# Editing a nanobody against a HEPN domain protein

The starting design is a 122-residue nanobody for which no placement on the target is predicted with confidence. That target is a HEPN domain-containing protein from Bacteroidota, possibly one domain of it. All structures and outcomes here are computed, and none rests on binding measurements.

Target sequence: MKTETEIINLSDAKLRVAEFLLQNNFFDDAYYLGGYSFELCLKAKICKTLDIADFFDFDNTKNRRLPASRNKSKDNLYKSFKVHDYEQLLILSGLYTVFSEKISTDLEFEADWSVVSKWDESLRYSKGVNEMDVKSFMQSIKNIITWLKQYL

Starting nanobody: QVQLQESGGGLVQAGGSLRLSCAVSGSIFRRSTLDWYRQAPGKQRELVASLIGAYRTLYADSVKGRFTITRDNAKNTVYLQMNSLKPEDTAVYYCHAYEYRPFSPRDSYDYWGQGTQVTVSS

The predicted pose of the binder on its target:
Amino acid sequence: MKTETEIINLSDAKLRVAEFLLQNNFFDDAYYLGGYSFELCLKAKICKTLDIADFFDFDNTKNRRLPASRNKSKDNLYKSFKVHDYEQLLILSGLYTVFSEKISTDLEFEADWSVVSKWDESLRYSKGVNEMDVKSFMQSIKNIITWLKQYL
Amino acid sequence: QVQLQESGGGLVQAGGSLRLSCAVSGSIFRRSTLDWYRQAPGKQRELVASLIGAYRTLYADSVKGRFTITRDNAKNTVYLQMNSLKPEDTAVYYCHAYEYRPFSPRDSYDYWGQGTQVTVSS
């Protein structure tokens, strides 16, 4: 069971592993884990905002005895939050407005987001990414995560 | 109307230098990734250099150390300085801008210039 703090720690660990993979020329893997580290930060914020520490631990058997109508409502809510799309995660986390304001007022942050927002988990598995693209992505993801942490 | 206009192409001897320029419509200049691509006859168009924000540059391995991408924000212009040119650098060079929509990526646009011929003779 993961709390928002444990998810943040996992995000930090994945980013460190991603940086190690980049230094060792595992570009596809570095790209995937870098993107995943940011996704985990947003999911940790969602847990904090909802005050539900294990919100993303959907396979939890603890709630299988709830009334059928309540189980359906929880399952529907979970499905709405089980996403990998950064824009959707930013909206669900409650950070959308402050993130949009940062993009509109900071040209370097906007450039970082233009690099990061293209990340797609399904495409990264099947394609060889260019080394320079991954280096740029990793720098941009670190910049965005550093800024994001003031809200966690 | 968005326009990208390349200039600076031409014929040059191997080992020589050229500087390409691309004037970019001011409305998209600061919100776009600015790139140079090239296409040799019978080949796919390939990325040569990319400029992301004020500090980040990317280069294809084949041009690394020889080509430099820069920008002049006052003139809304991106440059490609090409040194130590080789016959294999012969291609049409295209300026490219990717204007993205931060939260509507399906509405993002690619803009292409008309291209400028670079020919490197032996």

Numbering is sequential along each chain, with no antibody scheme. Edits are always to the nanobody, and each variant is made from the baseline, the best design so far.

## 1. What comes of Ala54 to Gly, Phe103 to Leu and Asp110 to His?

The variant scores above the start and becomes the baseline. The nanobody now has a defined position, with Leu103 in CDR3 nestled against the target's Tyr96, Phe99 and Ser100, a largely aromatic patch suited to a hydrophobic side chain. Gly54 in CDR2 and His110 in CDR3 make no lasting contact, though the gain cannot be assigned to any one edit.

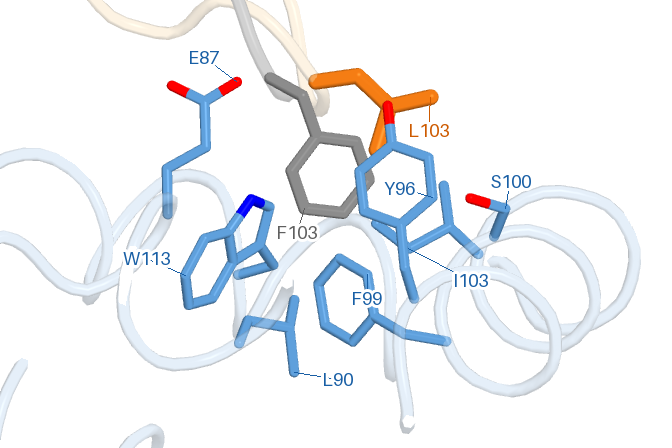
Phe103 to Leu near target Tyr96, Phe99 and Ser100, with the old side chain gray, the new one orange and target residues blue. Only one of the repeated predictions is pictured each time, with dashes for its possible hydrogen bonds; the discussion ignores those that don't recur across predictions.

## 2. How does Arg56 to Leu fare?

It scores far below the baseline. Arg56 in CDR2 forms a salt bridge with the target's Asp112 and a hydrogen bond to its Ser140. Leucine can make neither, which probably explains why the nanobody's placement becomes uncertain.

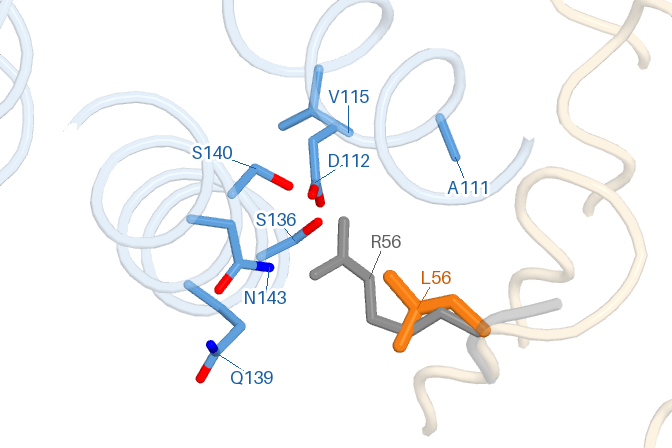
Arg56 to Leu, laid onto the earlier pose, near target Asp112 and Ser140.

## 3. What about Ile52 to Leu with Leu103 to Tyr?

The pair scores below the baseline, with no reliable pose. In the baseline, Ile52 in CDR2 rests against the target's Ala111 and Val115, while Leu103 occupies the aromatic patch. Different branching at 52 or a bulkier ring at 103 could spoil the fit, but the two effects cannot be separated.

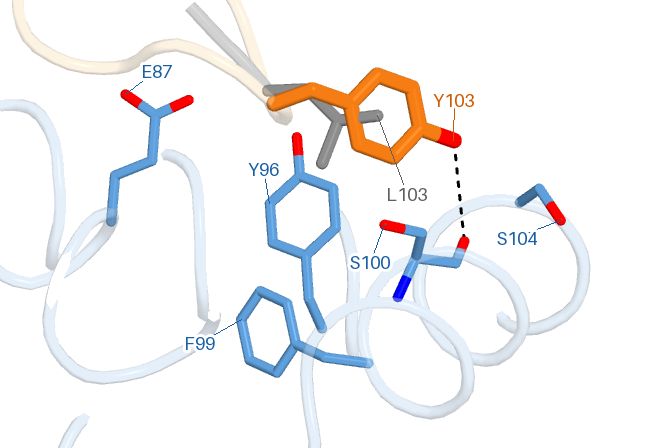
Leu103 to Tyr near target Tyr96, Phe99 and Ser100.

## 4. What happens with Tyr55 to Ser, Arg56 to Gly and Pro102 to Arg?

This variant falls far below the baseline and has no settled placement. It removes the Tyr55 ring from target Leu107 and Glu108, and gives up Arg56's polar bonds. It also replaces Pro102, which lies against target Ile103 and hydrogen-bonds through its backbone to target Trp113. Any of these losses could matter, though editing Arg56 alone was already costly.

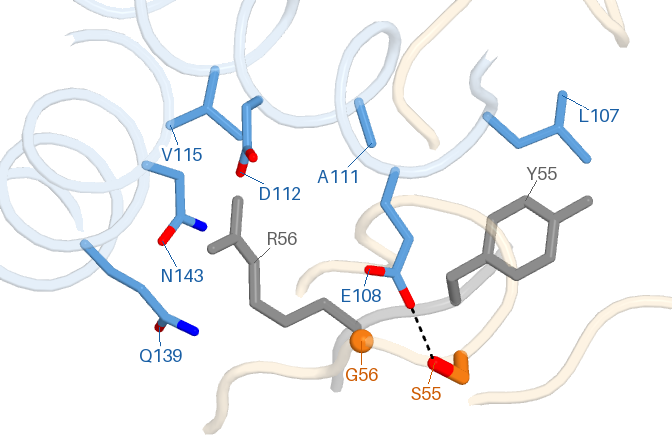
Arg56 to Gly and Tyr55 to Ser near target Leu107, Glu108 and Asp112.

## 5. Where do Thr33 to Ile and Tyr98 to Phe lead?

Together they score above the baseline and are carried forward. Thr33 in CDR1 only grazes the target's Ser114, whereas Ile33 presses against both Ser114 and Lys118. Phe98 in CDR3 keeps the tyrosine's contact with Lys118 and adds target Ser117. Both edits shed a hydroxyl, which may suit the hydrocarbon stem of that lysine.

Elsewhere, the nanobody's Asp35 gains a salt bridge to Lys118 and its Tyr37 meets target Lys127, while its Arg106 loses a salt bridge to target Asp85.

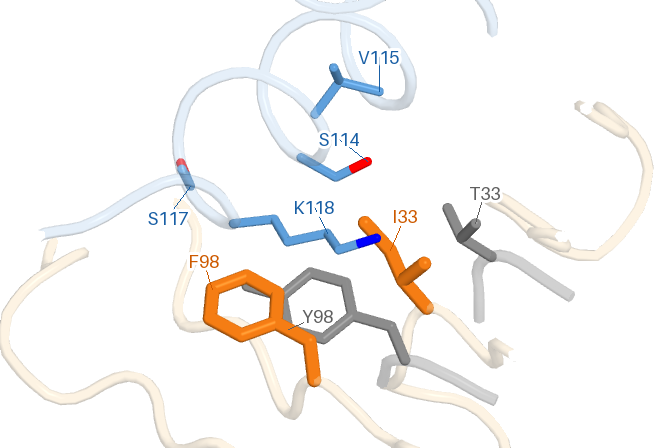
Tyr98 to Phe and Thr33 to Ile near target Ser114, Ser117 and Lys118.

## 6. What does Ser108 to Asn do?

It scores above the baseline and is kept. Ser108 in CDR3 has no regular partner, and the longer asparagine just brushes the target's Ser117. The benefit may come from the loop resettling: Leu103 adds contacts with target Ile103 and Trp113, and His110 reaches target Asp120, although Pro102 loses its backbone hydrogen bond.

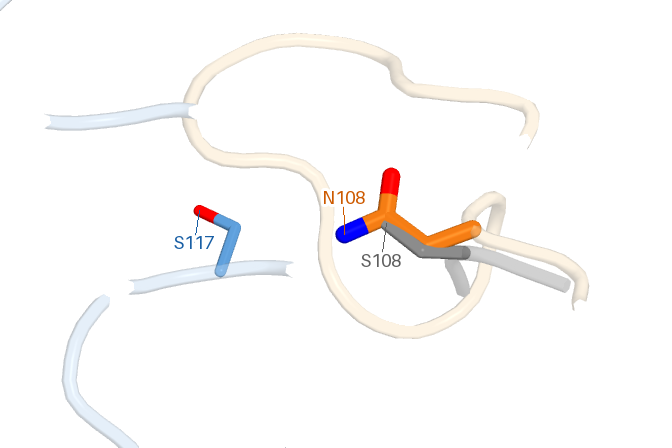
Ser108 to Asn near target Ser117.

## 7. How do Leu58 to Glu, Glu99 to Asp and Asp107 to Lys compare?

The trio scores above the baseline and replaces it. Leu58 in CDR2 skims the target's Met132 and Ser136, while Glu58 hydrogen-bonds to Ser136, a natural partner for a carboxylate. Positions 99 and 107 in CDR3 have no persistent contact before or after. Elsewhere, Ile33 gains target Val115 and Arg56 loses a salt bridge to target Glu108. The Glu58 bond is a plausible contributor, but it is not tested alone.

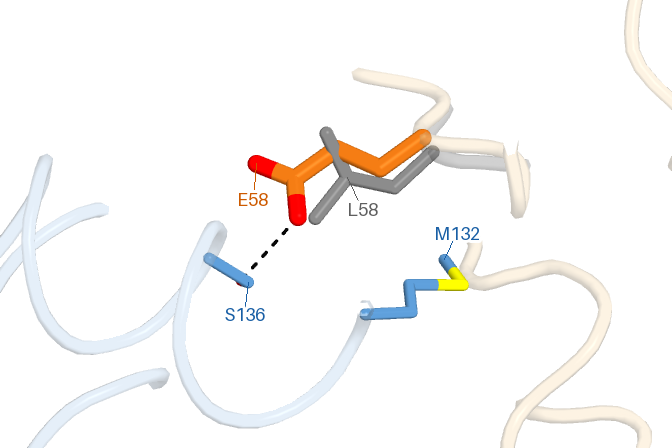
Leu58 to Glu near target Met132 and Ser136.

## 8. What follows from Asp35 to Thr, Tyr100 to Lys and Ser104 to Asn?

The result scores far below the baseline, and the pose becomes unreliable. Threonine cannot replace Asp35's salt bridge to target Lys118, and lysine lacks the flat ring that Tyr100 lays against target Trp113, Ser114 and Ser117. Ser104 has only a glancing contact with target Glu87, so the first two edits seem the likelier causes.

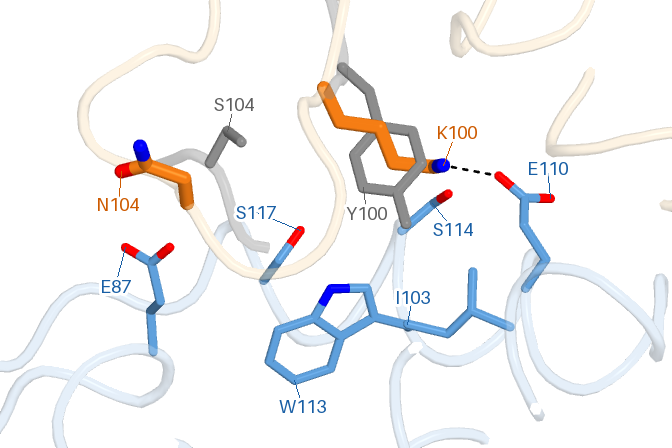
Tyr100 to Lys and Ser104 to Asn near target Glu87, Trp113, Ser114 and Ser117.

## 9. What is the effect of Tyr55 to Ser with Pro105 to Gly?

These edits score far below the baseline. Tyr55 covers the target's nonpolar Leu107 and Ala111, whereas the small serine only skims target Glu108. In CDR3, Gly105 retains little of the proline's contact with target Glu87. The nanobody's framework also loses Tyr37's contact with target Lys127 and Asp61's salt bridge to target Lys135, suggesting a wider shift.

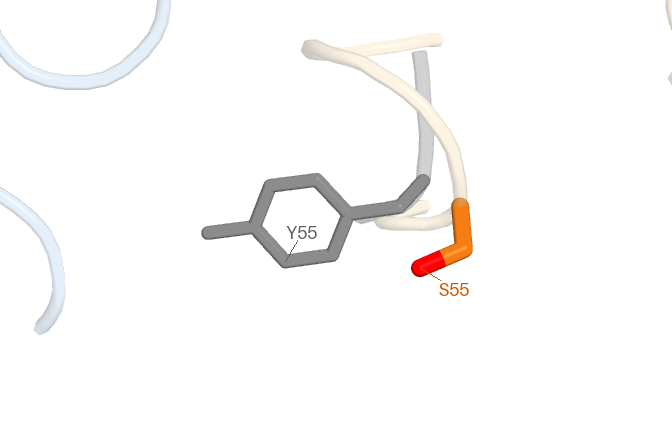
Tyr55 to Ser, with the old binder laid onto the new pose and no target residue close enough to draw.

## 10. And Tyr55 to Arg with Pro105 to Gly?

This pair also lands far below the baseline. Arg55 finds no stable partner, so length alone apparently cannot replace the ring against target Leu107 and Ala111. Gly105 makes a backbone hydrogen bond to target Glu87, and Tyr100 bonds to target Glu110, but the nanobody's Tyr37 again parts from target Lys127.

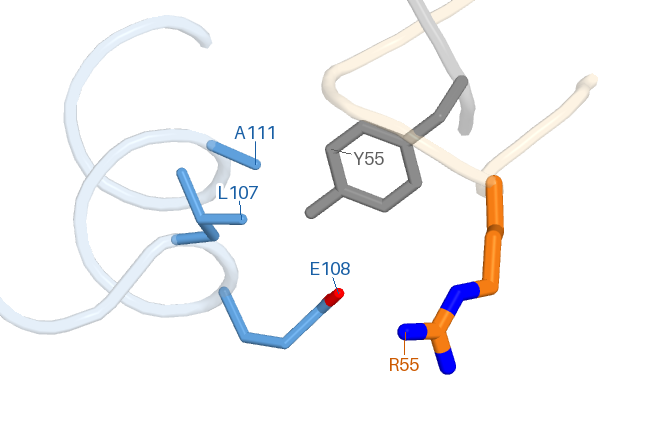
Tyr55 to Arg near target Leu107, Glu108 and Ala111.

## 11. How does Pro105 to Gly fare with Tyr109 to Gln?

The combination scores below the baseline. Gly105 has only a faint contact with target Glu87, and His110 loses target Asp120. Position 109 in CDR3 has no consistent contact as either residue. A looser loop is one possible explanation.

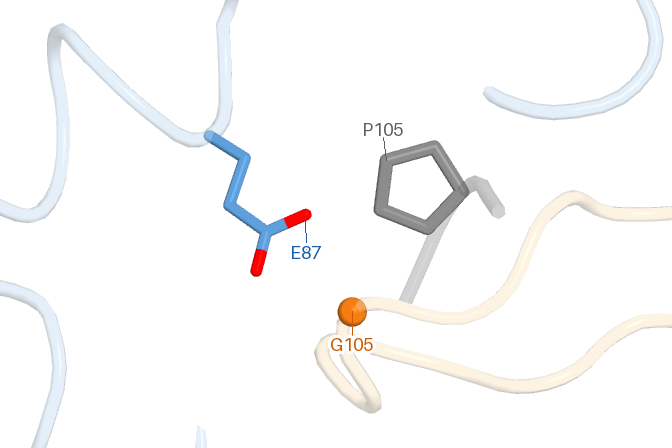
Pro105 to Gly near target Glu87, with the old binder laid onto the new pose.

## 12. What does Ser32 to Ala do?

It scores about level with the baseline, which stays. Neither residue at this CDR1 position engages the target, so the hydroxyl appears dispensable.

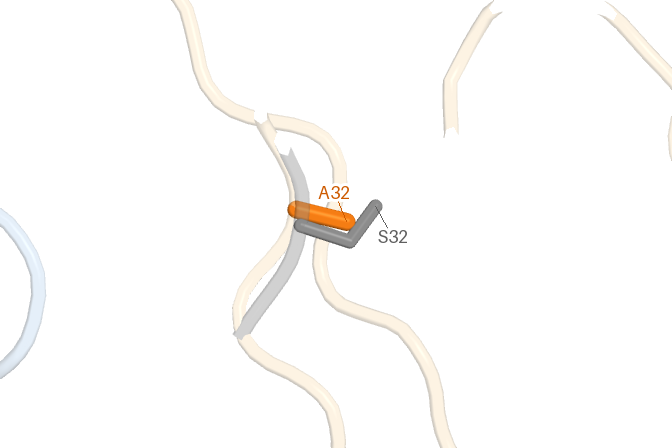
Ser32 to Ala, with no target residue close enough to draw.

## 13. What happens with Phe98 to Tyr?

Restoring the tyrosine scores below the baseline. The ring still lies against target Ser117 and Lys118, and it gains a hydrogen bond to the Ser117 backbone. However, three other CDR3 contacts disappear: Tyr100 with target Ser117, Pro105 with target Glu87, and His110 with target Asp120. Accommodating the hydroxyl seems to cost the loop more than the bond repays.

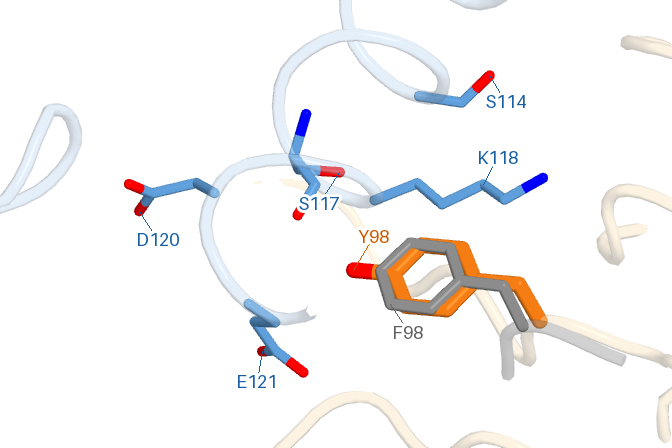
Phe98 to Tyr near target Ser117, Lys118 and Asp120.

## 14. What about Arg101 to Tyr?

The variant roughly ties with the baseline and is not kept. Although it sits between two CDR3 residues that meet the target, position 101 makes no sustained contact as arginine or tyrosine.

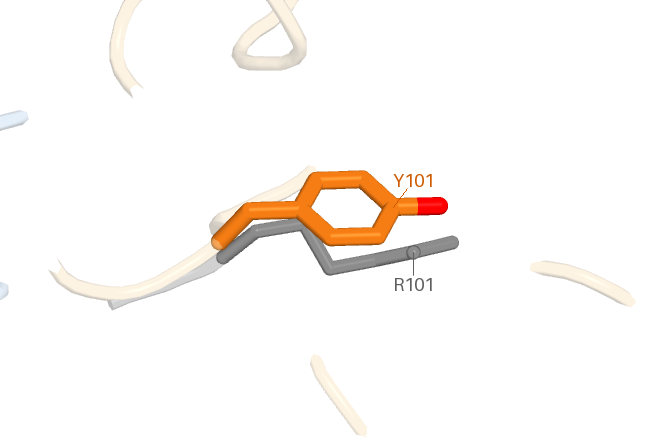
Arg101 to Tyr, with no target residue close enough to draw.

## 15. What does Pro105 to Gly do alone?

It scores about the same as the baseline, which stands. Position 105's contact with target Glu87 fades, while Leu103 picks up that residue, perhaps compensating. This points to the loss of Tyr55 as the main problem in variants 9 and 10.

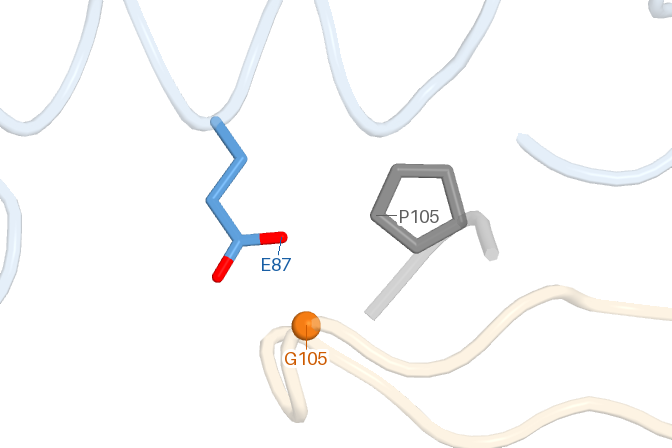
Pro105 to Gly near target Glu87, with the old binder laid onto the new pose.

## 16. What does Tyr109 to Gln do alone?

The score is essentially unchanged, and the edit is not adopted. Neither side chain holds a contact with the target. The two edits of variant 11 are thus tolerated separately but costly together, which the contacts do not clearly explain.

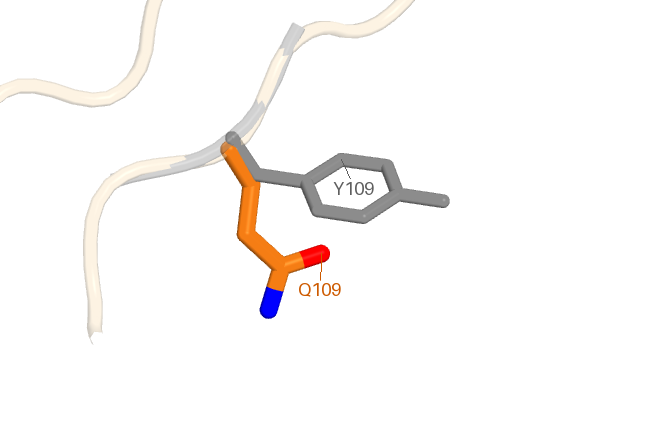
Tyr109 to Gln, with no target residue close enough to draw.

## What does this target want from a binder?

Variant 7, which includes the edits of variants 1, 5 and 6, is the best design. It scores far above the start, and its interface is predicted with confidence.

Final nanobody: QVQLQESGGGLVQAGGSLRLSCAVSGSIFRRSILDWYRQAPGKQRELVASLIGGYRTEYADSVKGRFTITRDNAKNTVYLQMNSLKPEDTAVYYCHAFDYRPLSPRKNYHYWGQGTQVTVSS

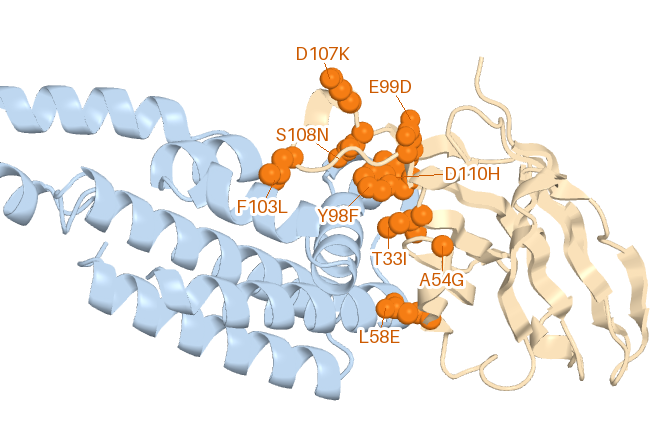
The final complex, with the target pale blue, the binder pale orange and side chains that differ from the start as orange spheres.

The predictions favor hydrophobic and aromatic side chains along the target's helices. In CDR3, Leu103 meets the patch of target Tyr96, Phe99, Ile103 and Trp113, with the nanobody's Pro102 and Tyr100 alongside. Ile33 and Phe98 flank target Lys118, while Ile52 and Tyr55 cover target Leu107, Ala111 and Val115.

They also favor matched polar partners, with the clearest evidence for Arg56 at target Asp112 and Ser140. The modelled interface further pairs Asp35 with target Lys118, Glu58 with target Ser136, Asp61 with target Lys135, and His110 with target Asp120.

The predictions argue against removing the charged arginine at 56, replacing the ring at 55 with serine or arginine, or adding a hydroxyl at 98. Nanobody positions 32, 101, 105 and 109 each tolerate the single edit tried, but such edits should not be assumed harmless in combination.